Scientist: The surface this antibody Fv covers on ribonuclease P protein component from Bacteroidales spans helices and adjoining loops, mixing hydrophobic, polar and charged side chains.

The target sequence is MADARPHSLPKSERLCSRKALQRLFTGSRRSVSVFPIRAVFAGSEKPGIRILVSVGKRHFKRAVRRNRVKRQLREAYRLNKQILRDWEGGLDIAFLWNTAEILPTRAVMLKMQHLLHRIHESASPAK

The starting antibody is VH: QVQLVQSGAEVKKPGASVKVSCKASGYTLTRYLKHWVRQAPGQGLEWMGRIRTSTGETKYAPRLQDRVTMTRDTSTSTVYMELSSLRSEDTAVYYCASLHYKDDYWGQGTTVTVSS VL: DVVMTQSPLSLPVTLGQPASISCKSSQSLPELVAYLYINWFQQRPGQSPRRLIYQGKYRSPGVPDRFSGSGSGTDFTLKISRVEAEDVGVYYCLQDLDDFSLFGQGTRLEIK

This is the structural model for those sequences.
């Protein structure tokens, strides 16, 4: 019997297309926030959900700190992506970190849970 | 008005196949993922599988995967469940359902009776 | 195999008294997210099921606030704070995994 891996984050769920990134930031996108995380998202022709995380140098000068927050964001999404499981069609999401503080992993998890609920509430069938 | 409407009751012999339809009305419901759930007389609910209406991608319950096929027709906003090699134990009410975020929608159920 | 085990299977309750239904998954999930996979359904006699609780603890629209869900890890609970006559029926938990979903056996709630 095949056993599901309900919170894995395979490479196919990582947003890396230059075209998709351009579309995400050029106008037909939507945005929701649960401080300190902002999600920018748009529909995609390619089925499935793809994400990226962004932590800017303006918040953390050292790459080690930025990478720690990026890892927290990816883990939080990976463990909570079930919230969007019933999404139909394609979706591209960028998660943007908007503070100079590193939060405890549990706090990032709970913020992500709330944020994903807001994405679901706002997008289908919102336009 | 948003609703799921299923095809009518079926009587089949063992070894035959049955194909149950589920038509979605209401613009957004036509795009939502659909589940199939059955209930034998006096028994509990059994999840059979689901289909993504946008892509046609399916997942089936392992106990049924060799006999069940789910398809969709986007032009008519209809999903189908076909169960082959019917046995008397397949006698049940078959439901289609959409479990979308906080909302759920259920068809009225389709009784399939398998008897010699 | 993953199994959802409900208890009790039969639950006679006096009107106005609380009721509690338990569901246990054989699959362990991380504590903070396990509840996201759990739904609770009610099936009244002669009707299609309806969802009461989604993602372990949130009431679906139109569900009275006397219903609540809780739990973590492998153990989940549906509570009815004060049973009413209209609550008669069978209650099911569902673990909704990406590749497949599994119902519990059902709990028949009756007024005694």
């Amino acid at each position: 019997m095949a056993d599901a891996r309900p919170h894995s984050l395979p490479k196919s769920e990582r947003l890396c297309s230059r075209k998709a990134l351009q579309r995400l930031f050029t106008g037909s996108r939507r945005s929701v926030s649960v401080f300190p995380i902002r999600a920018v998202f748009a529909g995609s022709e390619k089925p499935g959900i793809r994400i990226l995380v962004s932590v800017g140098k303006r918040h953390f000068k050292r790459a080690v700190r930025r990478n720690r927050v990026k890892r927290q964001l990816r883990e939080a999404y990976r463990l909570n992506k079930q919230i969007l499981r019933d999404w139909e069609g394609g979706l591209d999401i960028a998660f943007l970190w908007n503070t100079a503080e590193i939060l405890p992993t549990r706090a990032v998890m709970l913020k992500m849970q709330h944020l994903l609920h807001r994405i679901h509430e706002s997008a289908s069938p919102a336009k | 008005q948003v609703q799921l409407v299923q095809s009518g009751a079926e009587v089949k012999k063992p070894g035959a196949s049955v194909k149950v339809s589920c038509k979605a009305s209401g613009y957004t419901l036509t795009r939502y993922l659909k589940h199939w759930v059955r209930q034998a007389p006096g028994q509990g609910l059994e999840w059979m599988g689901r289909i993504r209406t946008s892509t046609g991608e399916t997942k089936y319950a392992p106990r049924l995967q060799d006999r069940v096929t789910m398809t969709r027709d986007t032009s008519t906003s209809t999903v189908y469940m076909e169960l082959s090699s019917l046995r008397s134990e397949d006698t049940a009410v078959y439901y289609c359902a959409s479990l979308h975020y906080k909302d759920d929608y259920w068809g009225q159920g389709t009784t399939v009776t398998v008897s010699s | 195999d993953v199994v959802m085990t409900q208890s009790p299977l039969s639950l006679p309750v006096t009107l106005g008294q609380p009721a509690s239904i338990s569901c246990k998954s054989s699959q362990s999930l991380p504590e903070l997210v396990a509840y996201l996979y759990i739904n609770w359904f009610q099936q009244r006699p002669g009707q299609s099921p309806r969802r009461l609780i989604y993602q372990g603890k949130y009431r679906s629209p139109g569900v009275p606030d006397r219903f609540s869900g809780s739990g973590s890890g492998t153990d989940f609970t549906l509570k009815i704070s004060r049973v009413e006559a209209e609550d008669v029926g069978v209650y099911y938990c569902l673990q909704d995994l990406d590749d497949f979903s599994l119902f519990g056996q059902g709990t028949r709630l009756e007024i005694k």

How should I read the results?

Colleague: All structures and outcomes here are computed, and none has been tested experimentally. HC and LC mark the antibody's heavy and light chains, each numbered sequentially. Residues without a chain label belong to the target.

Scientist: What does HC T53→V do in CDR-H2?

Colleague: Predicted binding is essentially unchanged. Threonine and valine both just graze E88, so the hydroxyl seems dispensable. Elsewhere, HC Y101 gains a hydrogen bond to H117, without evident benefit. The starting antibody remains the parent sequence.

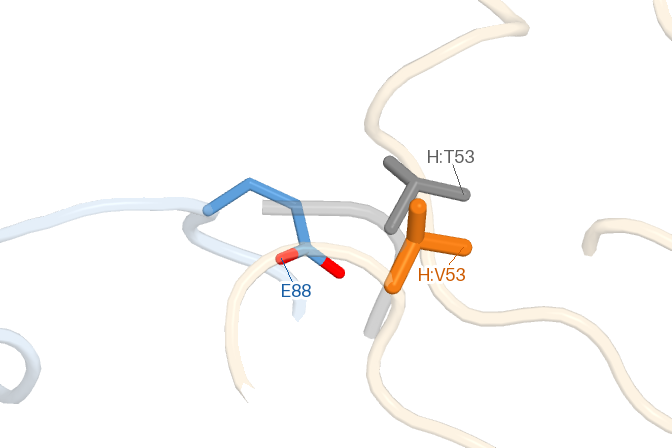
HC T53→V near E88, with the old side chain gray, the new one orange and target residues blue. Throughout, dashed lines are the polar contacts of just the one model drawn; the text counts only contacts that most of the models share.

Scientist: And HC L33→R in CDR-H1, with LC Y58→S in CDR-L2?

Colleague: That design comes out far behind in the prediction. In the parent sequence, HC L33 hydrogen-bonds to E88 through its backbone and LC Y58 rests against H117. The new complex cannot be placed reliably. Arginine may fit poorly, or serine may leave H117 uncovered, but the two effects can't be separated.

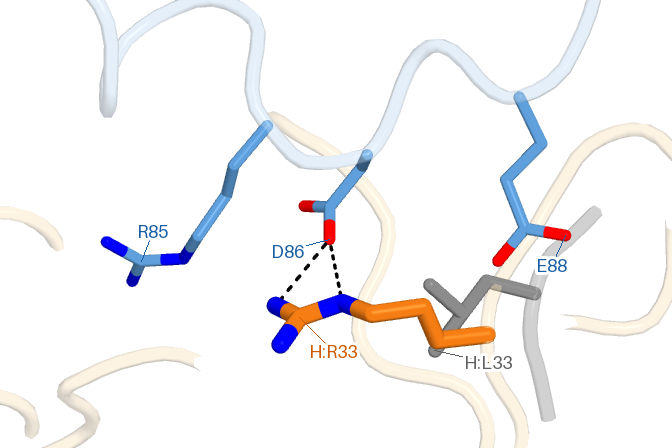
HC L33→R beside R85, D86 and E88.

Scientist: What about LC L97→G in CDR-L3?

Colleague: Predicted affinity rises. Leucine only brushes P6 and R85, whereas glycine forms a backbone hydrogen bond to R85. Glycine allows backbone angles that other residues resist, which probably lets the loop turn toward the arginine. This design becomes the parent sequence.

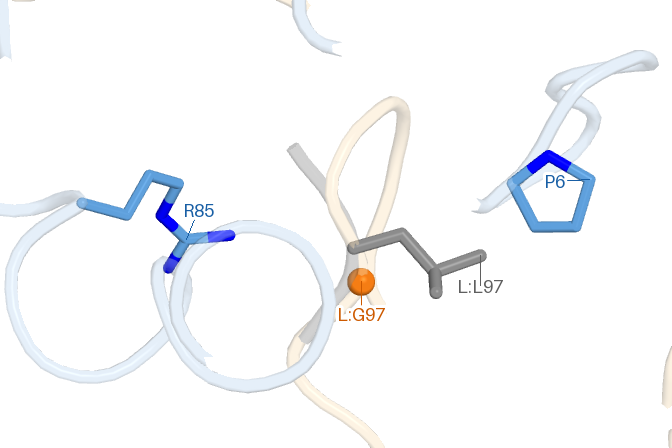
LC L97→G with P6 and R85.

Scientist: How does HC Y32→R in CDR-H1 fare with LC Y58→F?

Colleague: The design is about level with the parent sequence in the prediction, and isn't kept. HC Y32 skims E88 and P125, and arginine skims only E88. LC F58 lies against H117 as tyrosine does, suggesting that the ring matters more than the hydroxyl.

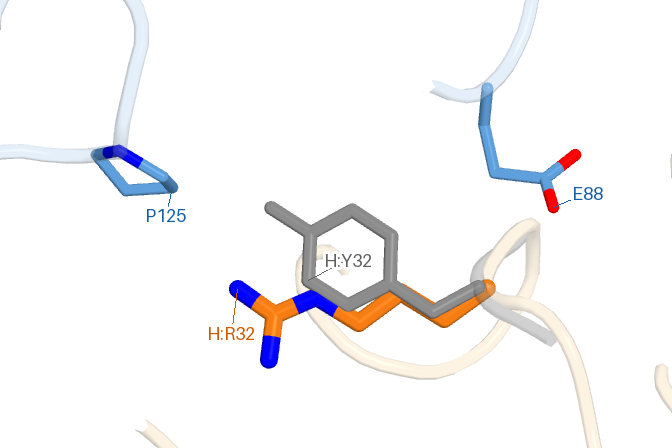
HC Y32→R with E88 and P125.

Scientist: Suppose HC Y32→R is paired with LC Y35→N in CDR-L1.

Colleague: Predicted affinity hardly moves, so the parent sequence stays. Here the arginine reaches E88, lying against it and forming a salt bridge. But the shorter LC N35 loses tyrosine's hydrogen bond to Q113, and HC T28 leaves P125. Gains and losses may cancel, though the salt bridge looks unreliable, since the previous design lacks it.

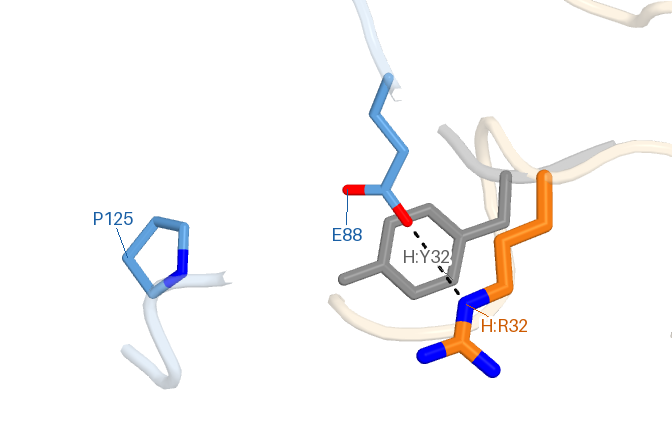
HC Y32→R, from the design with LC Y35→N, near E88 and P125.

Scientist: What happens with HC R50→K in CDR-H2?

Colleague: It is expected to be a much weaker binder. HC R50 sits close to R85, positive charge beside positive charge, and the lysine version has no dependable placement on the target. Those contacts don't explain the loss. Arginine's broad guanidinium group might support the surrounding loops, but that is a guess.

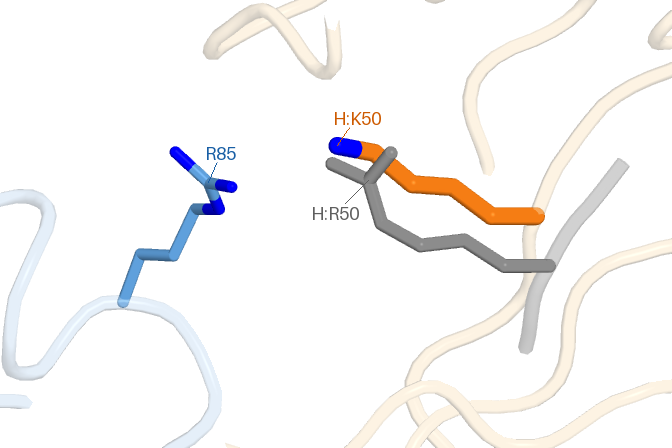
HC R50→K next to R85.

Scientist: Take HC R52→K in CDR-H2 with LC L36→F in CDR-L1.

Colleague: Together they are predicted to destabilize the complex severely. HC R52 hydrogen-bonds to the backbone of R85 and W87 and forms a salt bridge with E88, while LC L36 nestles against I83. The new arrangement is too uncertain to read. Lysine keeps the charge but lacks arginine's spread of hydrogen-bond donors, and phenylalanine may crowd I83. Either could be responsible.

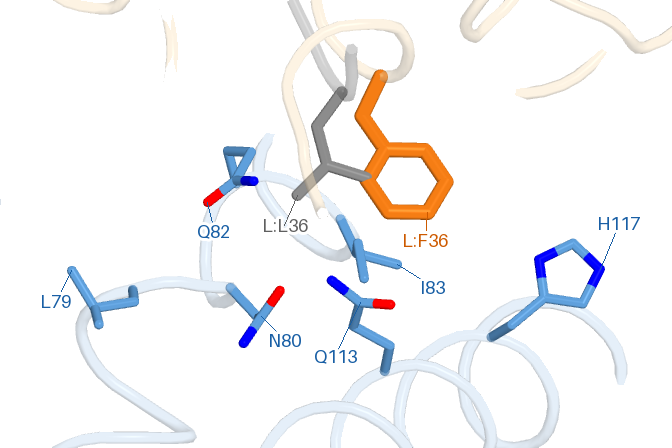
LC L36→F among L79, N80, Q82, I83, Q113 and H117.

Scientist: What of HC Y101→L in CDR-H3, plus LC L36→Y?

Colleague: Predicted binding is reduced. HC Y101 lies along H117, H120 and E121 and hydrogen-bonds to H117. Leucine keeps the backbone bond to D86 and touches I83 and H120, but gives up H117 and E121. LC Y36 trades leucine's contact with I83 for contact and a hydrogen bond with Q113, while LC Y35 loses its own bond there. Against D86, HC Y32 replaces HC H100. The new contacts apparently don't repay the lost ones.

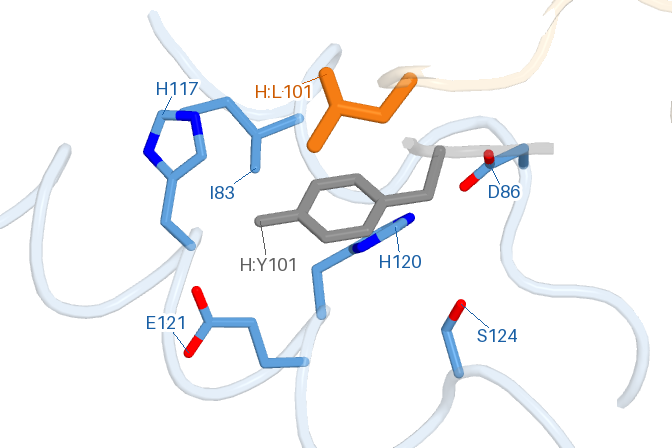
HC Y101→L with I83, D86, H117, H120, E121 and S124.

Scientist: And if HC Y101→H comes with LC Y58→S?

Colleague: Predicted affinity falls steeply. Both tyrosines touch H117 in the parent sequence, and their smaller replacements yield no trustworthy model of the complex. Stripping cover from that helix is a plausible cause. LC Y58→S has now appeared in two large predicted losses, which makes it suspect, but neither isolates it.

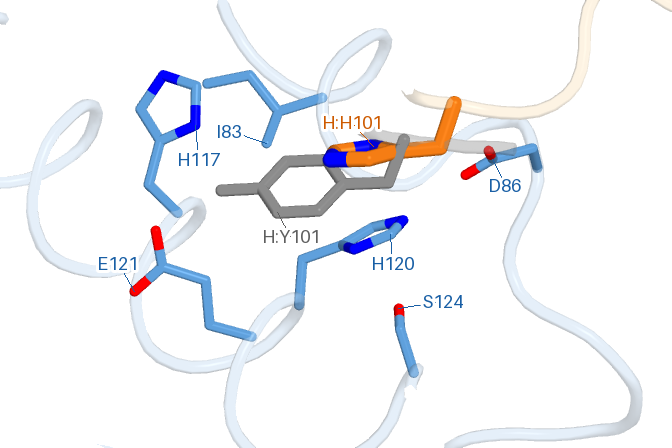
HC Y101→H with I83, D86, H117, H120, E121 and S124.

Scientist: How about HC R31→Q in CDR-H1 with LC Y58→I?

Colleague: This design comes out behind in the prediction. HC R31 only grazes E88, and glutamine has similarly faint contact with D86, E88 and P125. Isoleucine scarcely reaches H117, and HC T28 loses P125. A flat ring probably suits that histidine better than a branched chain, although removing positive charge near E88 could also contribute.

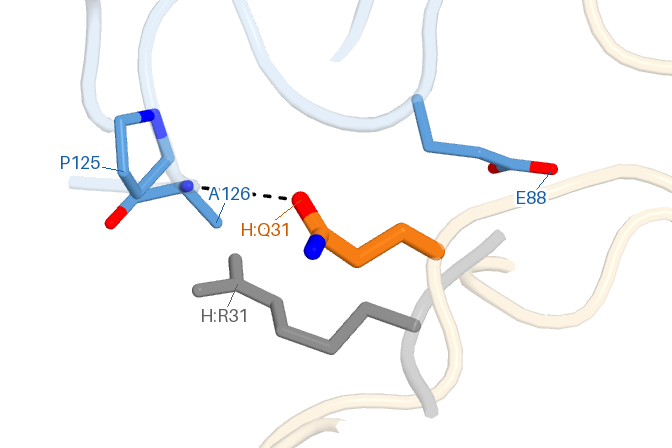
HC R31→Q near E88, P125 and A126.

Scientist: What does LC K57→T do in CDR-L2?

Colleague: It gives what is expected to be a weaker binder. Neither lysine nor threonine has lasting contact with the target, so the contacts offer no explanation. An indirect effect on the loop carrying LC Q55 and LC Y58 is possible.

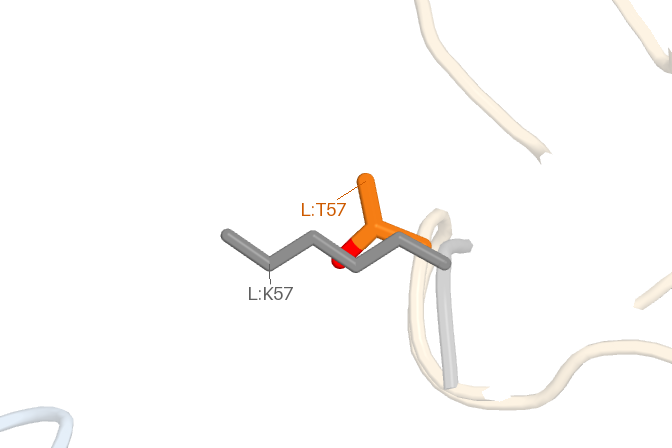
LC K57→T, with no target residue close enough to be drawn.

Scientist: What about HC R52→Q together with HC K102→H in CDR-H3?

Colleague: Predicted binding is greatly reduced. In the parent sequence, HC R52 pairs with E88 and grips the backbone of R85 and W87, while HC K102 pairs with E121. No reliable arrangement emerges after the changes. Glutamine is neutral and histidine mostly so, which probably costs those salt bridges, though neither change can be blamed alone.

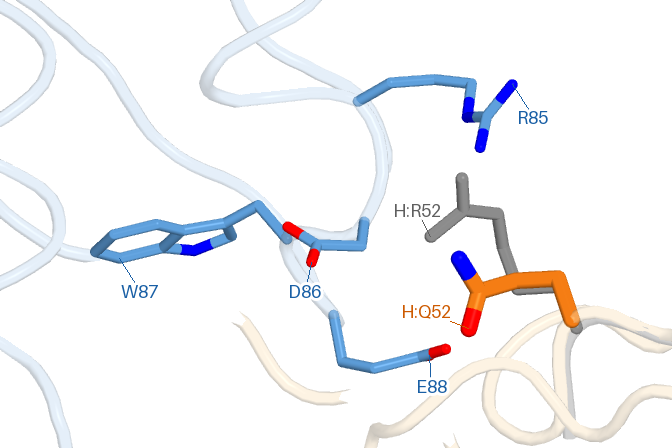
HC R52→Q, laid onto the parent sequence's pose, with R85, D86, W87 and E88.

Scientist: How does LC L32→M in CDR-L1 fare with LC Q55→H in CDR-L2?

Colleague: The pair comes out far ahead in the prediction. Methionine keeps leucine's contacts with R106 and M109 and its backbone hydrogen bond to Q113, and also reaches L110. Histidine keeps glutamine's hydrogen bond to H117 while settling against I83. A longer flexible chain and a compact ring each seem to add hydrophobic contact without sacrificing a polar one, though their shares are unknown. Both join LC G97 in the new parent sequence.

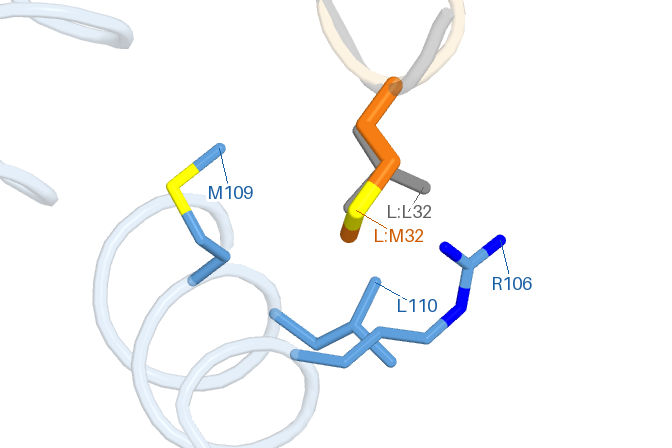
LC L32→M against R106, M109 and L110.

Scientist: What follows from HC Y32→S with HC L99→F in CDR-H3?

Colleague: Predicted affinity falls. Serine retains a faint touch on E88 but none on P125, and phenylalanine skims D86 just as leucine does. The clearer losses are nearby: HC R52 loses its salt bridge with E88, and HC H100 no longer rests on D86 or bonds to its backbone. The changed residues may help position their neighbors.

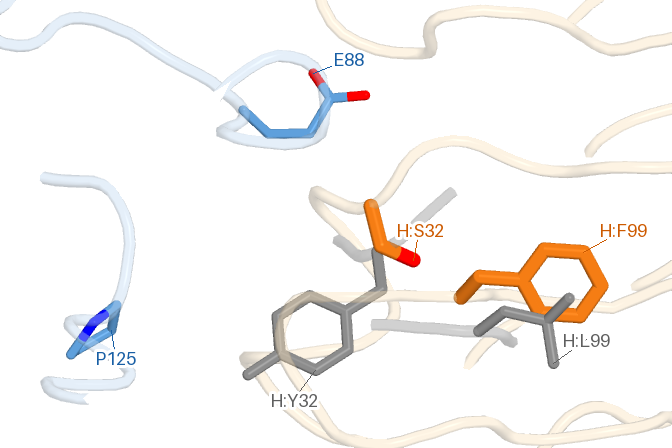
HC Y32→S and HC L99→F, with E88 and P125.

Scientist: And HC R31→F with HC S54→I in CDR-H2?

Colleague: They are predicted to destabilize the complex markedly. Phenylalanine, like arginine, hardly meets E88. Isoleucine touches P47 and E88 but cannot supply serine's hydrogen bond to E88. HC R52 shifts against E88, loses its bond to the W87 backbone and nears the like charge of R85, while HC H100 lets go of D86. Hydrophobic side chains seem poorly suited to this acidic loop, at least in combination.

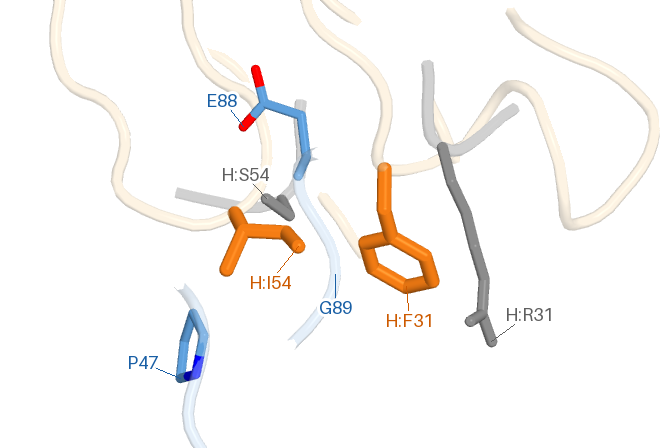
HC S54→I and HC R31→F, with P47, E88 and G89.

Scientist: What about HC Y32→S with HC Y101→R?

Colleague: The prediction puts it behind the parent sequence. Serine has no stable target contact. Arginine keeps the backbone bond to D86 and contact with H120, but abandons H117 and E121. Instead it lies against D86 and W87, forms a salt bridge with E88 and hydrogen-bonds to S124 and the S122 backbone. HC H100 moves against E88 and loses its bond to the D86 backbone, while HC R52 and HC S54 lose their bonds to E88. Arginine may be displacing established partners, but some of those losses also appear in the other design with HC S32.

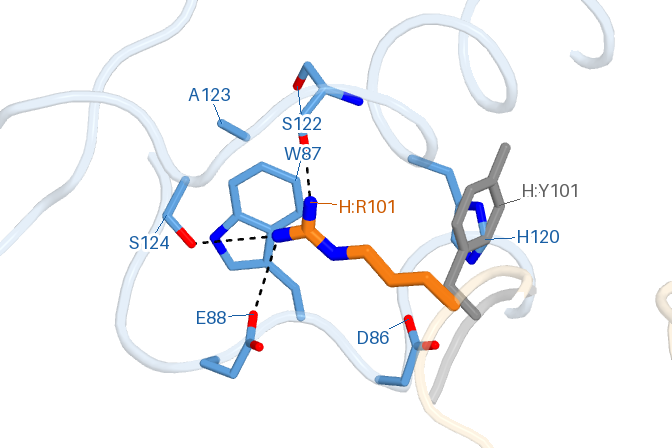
HC Y101→R among D86, W87, E88, H120, S122, A123 and S124.

Scientist: Which design is best overall?

Colleague: The one carrying LC L97→G, LC L32→M and LC Q55→H. It is expected to be a much stronger binder than the starting antibody, and its modelled interface is moderately confident.

Its sequence is VH: QVQLVQSGAEVKKPGASVKVSCKASGYTLTRYLKHWVRQAPGQGLEWMGRIRTSTGETKYAPRLQDRVTMTRDTSTSTVYMELSSLRSEDTAVYYCASLHYKDDYWGQGTTVTVSS VL: DVVMTQSPLSLPVTLGQPASISCKSSQSLPEMVAYLYINWFQQRPGQSPRRLIYHGKYRSPGVPDRFSGSGSGTDFTLKISRVEAEDVGVYYCLQDGDDFSLFGQGTRLEIK

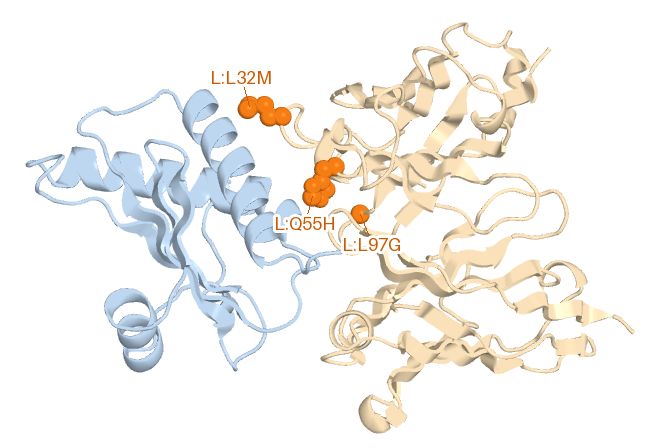
The whole final complex, with the target pale blue, the antibody pale orange and side chains that differ from the start as orange spheres.

Scientist: So what does this target want from a binder?

Colleague: Along the loop from R85 to E88, the predictions favor precise polar contacts: arginine at HC 52, a small hydroxyl at HC 54 and histidine at HC 100. R85 is met by the acidic LC D96 and LC D98 and the backbone of LC G97. Arginine is also preferred at HC 50, for unclear reasons.

On the helices, they favor hydrophobic contact that preserves hydrogen bonds: methionine at LC 32 reaching L110, leucine at LC 36 against I83, and histidine at LC 55 spanning I83 and H117. An aromatic ring suits LC 58, and tyrosine at HC 101 and lysine at HC 102 engage the stretch from H117 to E121.

Mostly on evidence from paired changes, they disfavor hydrophobic replacements around E88, removing the charges facing E88 and E121, and losing the aromatic rings beside H117. Even arginine to lysine can be costly in the prediction, and a new contact seems most useful when the existing ones survive.